Edits to a nanobody against a Clostridium TrkA-N domain-containing protein

The binder covers a patch of helices and adjoining loops on a TrkA-N domain-containing protein from Clostridium, where methionine and leucine side chains lie among charged and polar ones. All structures and effects on binding come from computational prediction and have not been measured.

Target sequence: MYNAIIGTGIFTKLLIENFIESNKNIILISNKDDLEKFKNDTSIIKKSLDIKNSKLIRYEILSKNYSKTIIYTDNDMLTLMLAESLKDIDNIYAIFNSKSINKLVTSNCNCLFIDEIFKKYFNEEIL

Starting nanobody sequence: EVQLVESGGGVVQPGGSLRLSCAASGSISSENVMAWYRQAPGKQRELVALIFYSGSTDSADSVKGRFTISRVNAKDTVYLQMNSLRPEDTALYYCYMFQLVGDDFFQYWGQGTLVTVSS

Numbering is sequential along each chain, with no antibody scheme. Initially, binder V33, L50, F52, Y96, F98 and L100 cover target M77, L78, L80, M81 and L104, while the tip of CDR3 lies near target D50 and K52. Each candidate edits the binder and is compared with the best design so far, which is at first the starting design.

Candidate 1. F52→Y with D58→Y is a probable impairment of binding. Binder F52 in CDR2 lies against target L80, M81 and E84, and binder D58 rests on target L104 and hydrogen-bonds to the V105 backbone. The edits add a hydroxyl at one site and a bulky ring at the other, but the variant cannot be placed reliably, so the cause is unresolved. Neither edit is kept.

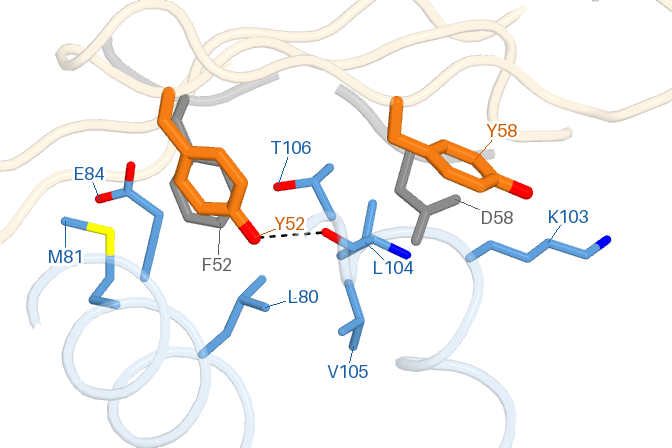
F52→Y and D58→Y near target L80, M81, E84 and L104, with old side chains gray, new ones orange and target residues blue. Here and below, any dashes link polar atoms that lie close in one sampled model; the text follows the consensus of the predictions, so the two can differ.

Candidate 2. In the S56→Y, D103→Y variant, predicted recognition of the target is poorer than in the best design so far. Binder S56 in CDR2 hydrogen-bonds to target E84 and K87, which a much longer tyrosine may be unable to do. The CDR3 edit removes an acid near target D50, but no dependable complex emerges to show any benefit. Both edits are dropped.

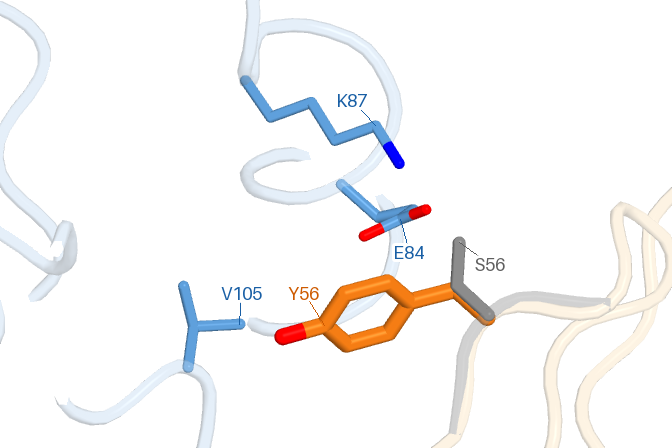
S56→Y near target E84, K87 and V105, with the variant laid onto the earlier pose.

Candidate 3. Evaluating D58→S with D103→Q suggests poorer binding. Serine shortens the binder side chain that meets target L104 and V105, and glutamine removes the charge facing target D50. The variant's position is uncertain, so neither edit can be singled out, and both are discarded.

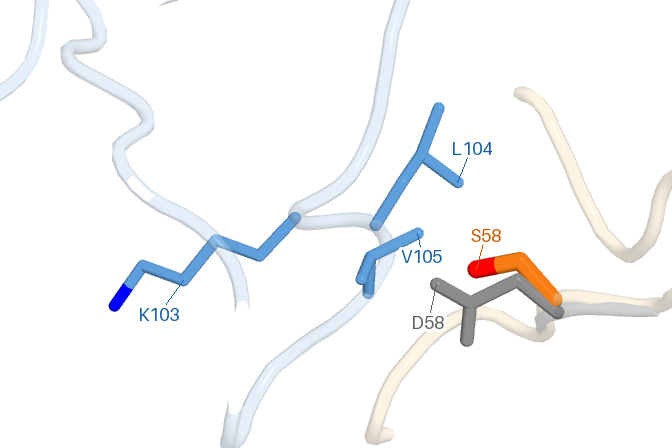
D58→S near target K103, L104 and V105, with the variant laid onto the earlier pose.

Candidate 4. The expected effect of D103→Y with Q107→L is to reduce binding. Binder Q107 in CDR3 only grazes target N75, and leucine offers that amide no hydrogen-bonding partner. Tyrosine again replaces the acid near target D50, and again the binding geometry is unresolved. The starting design stands.

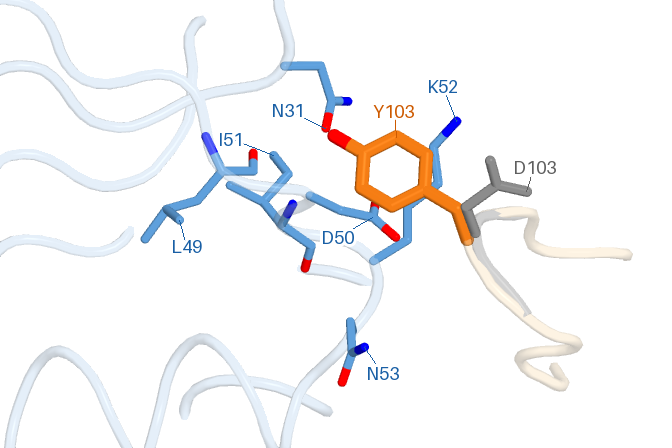
D103→Y near target D50, K52 and N53, with the variant laid onto the earlier pose.

Candidate 5. N32→F with Q107→D gives a binder predicted to be worse. Binder N32 in CDR1 has marginal contact with target M81, as binder Q107 does with target N75. Phenylalanine could in principle suit a methionine, but the variant has no trustworthy placement, and the old contacts do not explain the loss. Neither edit is retained.

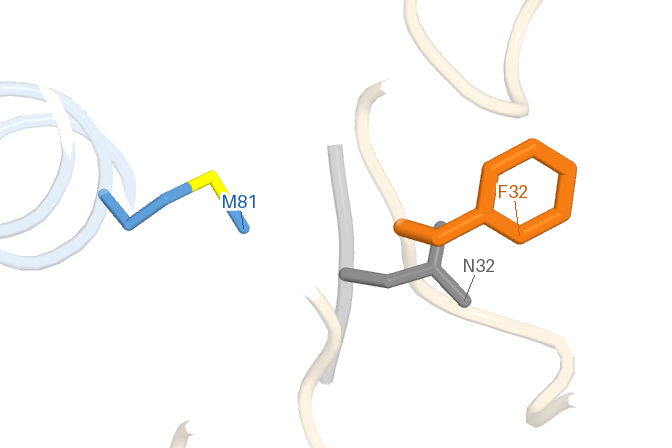
N32→F beside target M81.

Candidate 6. Given F52→L and D104→N, modelled binding drops. Leucine replaces the binder ring that spans target L80, M81 and E84, and asparagine cannot keep the salt bridge from binder D104 in CDR3 to target K52. Either loss could matter, and the model yields no reliable complex. The edits are set aside.

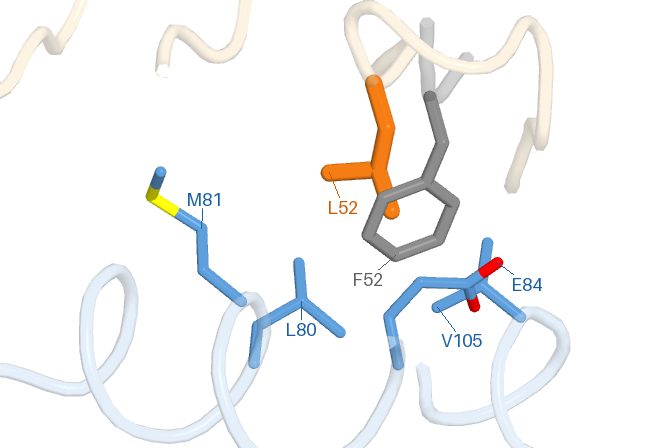
F52→L near target L80, M81, E84 and V105.

Candidate 7. N32→F with L100→G probably impairs binding. Binder L100 in CDR3 lies against target K52 and M81, and glycine removes that nonpolar side chain entirely. The variant cannot be positioned with confidence, and because N32→F also appears in candidate 5, the loss cannot be pinned on glycine. Both edits are dropped.

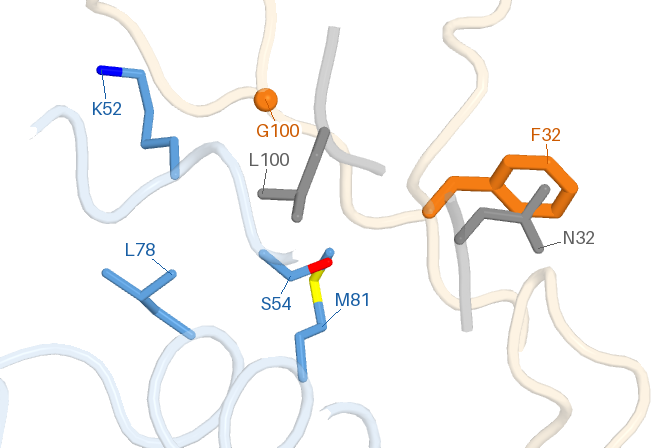
L100→G and N32→F near target K52, S54, L78 and M81.

Candidate 8. In the G102→Y, F105→Y variant, computed recognition of the target improves. Binder Y105 in CDR3 keeps the phenylalanine's contacts with target K52 and N75 and adds a hydrogen bond to N75. Binder Y102 only brushes target D50, K52 and N53, little more than glycine does. The new bond is the likelier cause, although the edits are not separated. Both are carried forward.

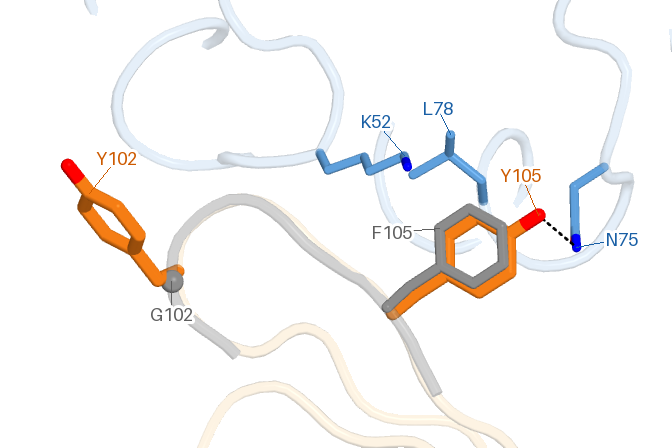
F105→Y and G102→Y near target K52, N75 and L78.

Candidate 9. Assessing D103→G alone suggests better binding. The binder's aspartate sits close to target D50, another acid, whereas glycine makes only light contact with target D50 and K52. Relief of repulsion is a plausible reason. Tyrosine and glutamine also remove the charge in candidates 2 to 4, but alongside other edits, so it is unclear whether glycine's small size or flexibility also matters. The edit is kept.

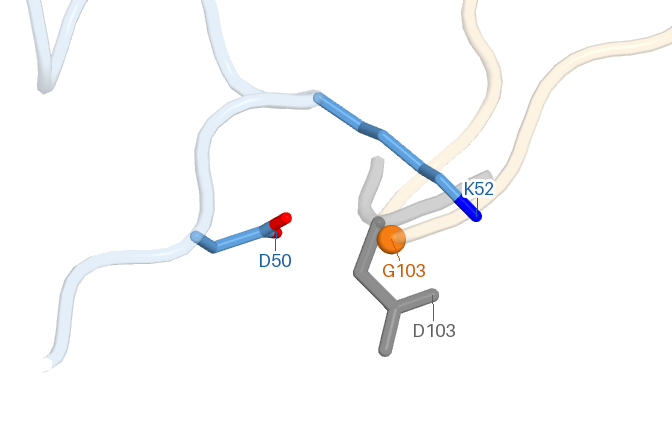
D103→G near target D50 and K52.

Candidate 10. The predicted effect of S54→T with L100→A is to reduce binding sharply. Binder S54 in CDR2 is at the margin of target E84, while binder L100 covers target M81. No reliable complex is obtained. As in candidate 7, shortening the leucine may uncover the methionine, though threonine could contribute. Neither edit is kept.

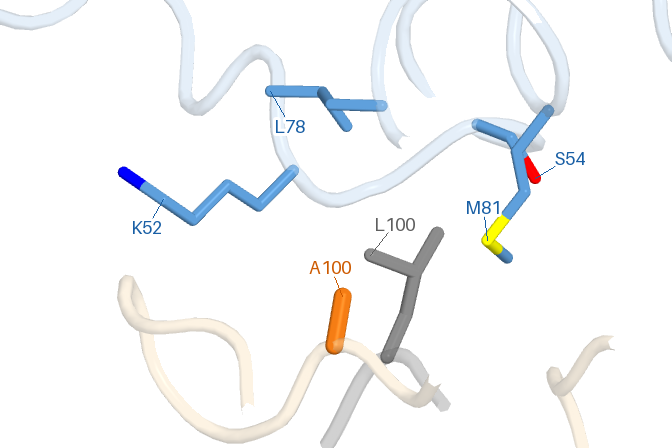
L100→A near target K52, S54, L78 and M81.

Candidate 11. D58→G with Q107→E gives a binder predicted to be better. At binder position 58, close contact with target L104 fades to a light touch. Binder E107 just reaches target N75, whereas the glutamine has no consistent partner in the best design so far. These small changes do not clearly explain the gain. Both edits are carried forward.

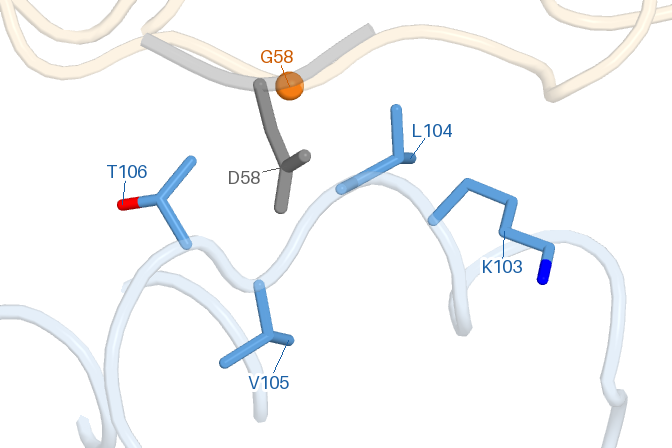
D58→G near target K103, L104, V105 and T106.

Candidate 12. Given Y96→S and Y102→G, expected binding rises. In CDR3, serine gives up the contact of binder Y96 with target M77, and the restored glycine skims target N53 and K55 where Y102 has no lasting partner.

The binder also shifts. The backbone of its G103 now hydrogen-bonds to target S54, including a backbone-to-backbone bond, while its D104 comes near the like-charged target D50. Binder E31 and S56 lose their hydrogen bonds to target S54 and E84, respectively, and binder F52 leaves target M81. Removing the rings may let CDR3 settle against the target backbone. Both edits are kept.

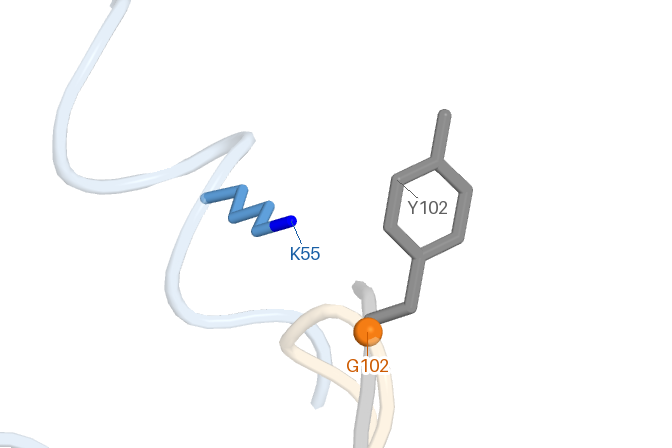
Y102→G near target K55, with the old binder laid onto the new pose.

Candidate 13. S59→T with D104→L is a probable improvement in binding. Binder D104 hydrogen-bonds to target N53 but lies near the acidic target D50. Leucine gives up the bond, rests against N53 and removes the apparent repulsion, which may be a favorable trade. In CDR2, binder T59 lightly meets target K103, where serine has no stable contact, and binder L50 gains contact with target M77. Both edits are carried forward, with the credit undivided.

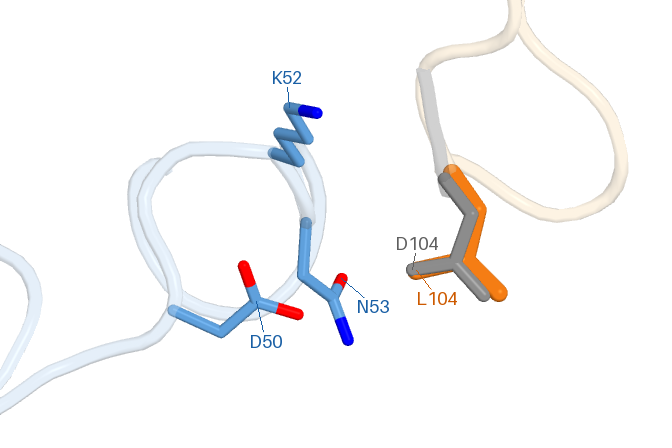
D104→L near target D50, K52 and N53.

Candidate 14. In the L100→N, L104→E variant, predicted recognition is far poorer than in the best design so far. Binder N100 trades nonpolar contact with target M81 for a hydrogen bond to target S54, and binder E104 returns an acid to the vicinity of target D50. Binder F98 and Y105 gain contact with target L78 and S54, respectively, but Y105 leaves target M77 and binder E107 loses the hydrogen bond it had formed with target N75. Repulsion and lost nonpolar cover plausibly outweigh the gains. Both edits are dropped.

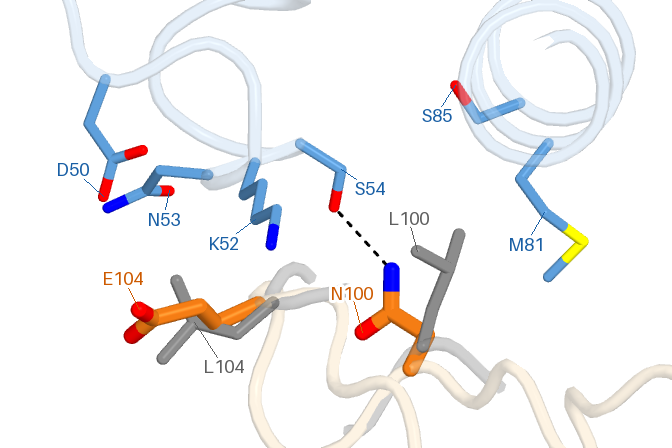
L104→E and L100→N near target D50, N53, S54 and M81.

Candidate 15. Evaluating L104→R with Y105→G suggests much poorer binding. Binder Y105 by now contacts target K52, M77, L78 and M81, and hydrogen-bonds to N75 and, through its backbone, to K52. Glycine removes the whole ring, probably the larger disturbance. Arginine replaces the leucine against target N53 and might complement target D50, but the complex is too uncertain to tell. Neither edit is retained.

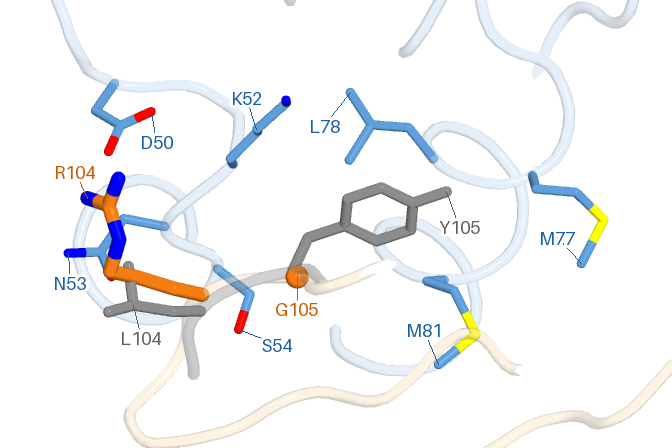
Y105→G and L104→R near target D50, K52, N53, M77, L78 and M81, with the variant laid onto the earlier pose.

Candidate 16. The modelled effect of G58→Y with E107→D is to reduce binding greatly. Binder Y58 reaches much further than glycine, meeting target S100, K103 and L104 and hydrogen-bonding to the S100 backbone. However, binder V33 and F98 lose target M81, and binder framework residue L47 loses target S100. The shorter D107 no longer hydrogen-bonds to target N75. The ring may gain peripheral contacts at the expense of central ones, though the edits are not isolated. Both are discarded.

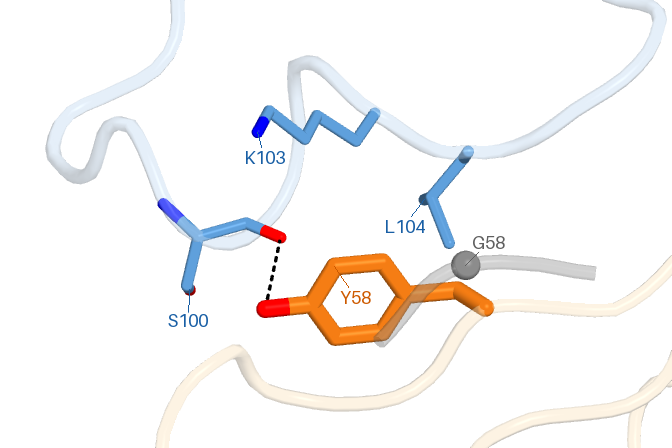
G58→Y near target S100, K103 and L104.

Candidate 17. F98→N with Y105→S gives a binder predicted to be far worse. Both original CDR3 rings cover target M77 and M81, and binder Y105 also reaches target K52, N75 and L78. Small polar side chains probably cannot cover this largely nonpolar surface, and the variant finds no dependable placement. The edits are not kept.

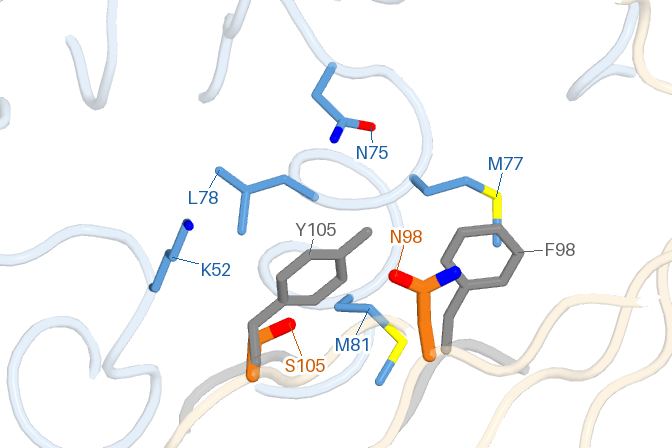
Y105→S and F98→N near target K52, N75, M77, L78 and M81.

Candidate 18. Given L50→D and F52→M, computed binding drops. Binder L50 lies against target M77 and L104, whereas aspartate only grazes M77 and brings a charge to a nonpolar site. Binder M52 keeps the ring's contact with target E84 but not with L80. Binder V33 and F98 also lose target M81, and binder Y105 loses target M77, suggesting that the hydrophobic center loosens. Both edits are dropped.

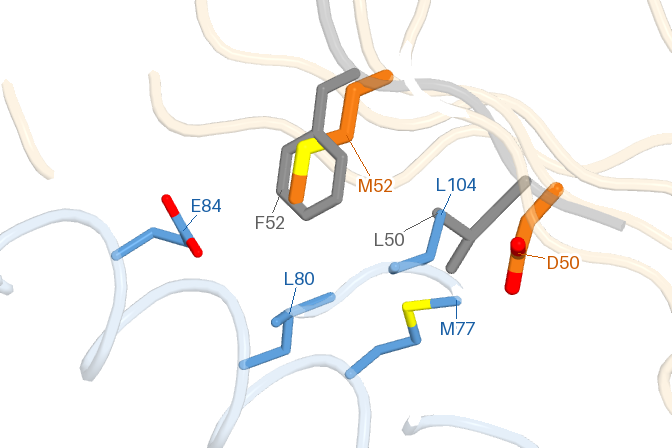
F52→M and L50→D near target M77, L80, E84 and L104.

The best design overall is candidate 13, which carries D58→G, S59→T, Y96→S, D103→G, D104→L, F105→Y and Q107→E. Its interface is modelled with confidence, and it is predicted to bind far better than the starting design.

Final sequence: EVQLVESGGGVVQPGGSLRLSCAASGSISSENVMAWYRQAPGKQRELVALIFYSGSTGTADSVKGRFTISRVNAKDTVYLQMNSLRPEDTALYYCSMFQLVGGLYFEYWGQGTLVTVSS

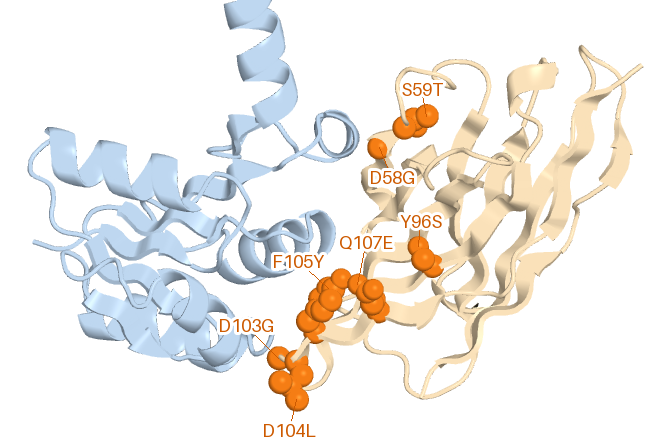
The final complex, with the target pale blue, the binder pale orange and side chains that differ from the start as orange spheres.

The predictions favor nonpolar cover over target M77, L78, L80, M81 and L104, supplied by binder V33, L50, F52, F98, L100 and Y105. Tyrosine suits binder position 105 because it combines that cover with a hydrogen bond to target N75, which glutamate at binder position 107 also reaches. Near target D50 to S54, they favor an uncharged CDR3 tip, with G103 bonding through its backbone and leucine at position 104. At the other edge, glycine is favored at binder position 58, while binder framework residues L47 and D61 respectively contact target S100 and form salt bridges to target K99 and K103.

The predictions argue against acids facing target D50, a bulky ring at binder position 58, replacement of binder F52, and small or polar side chains at binder positions 50, 98, 100 and 105. Only D103→G is tested alone, so the other preferences are inferred from paired edits.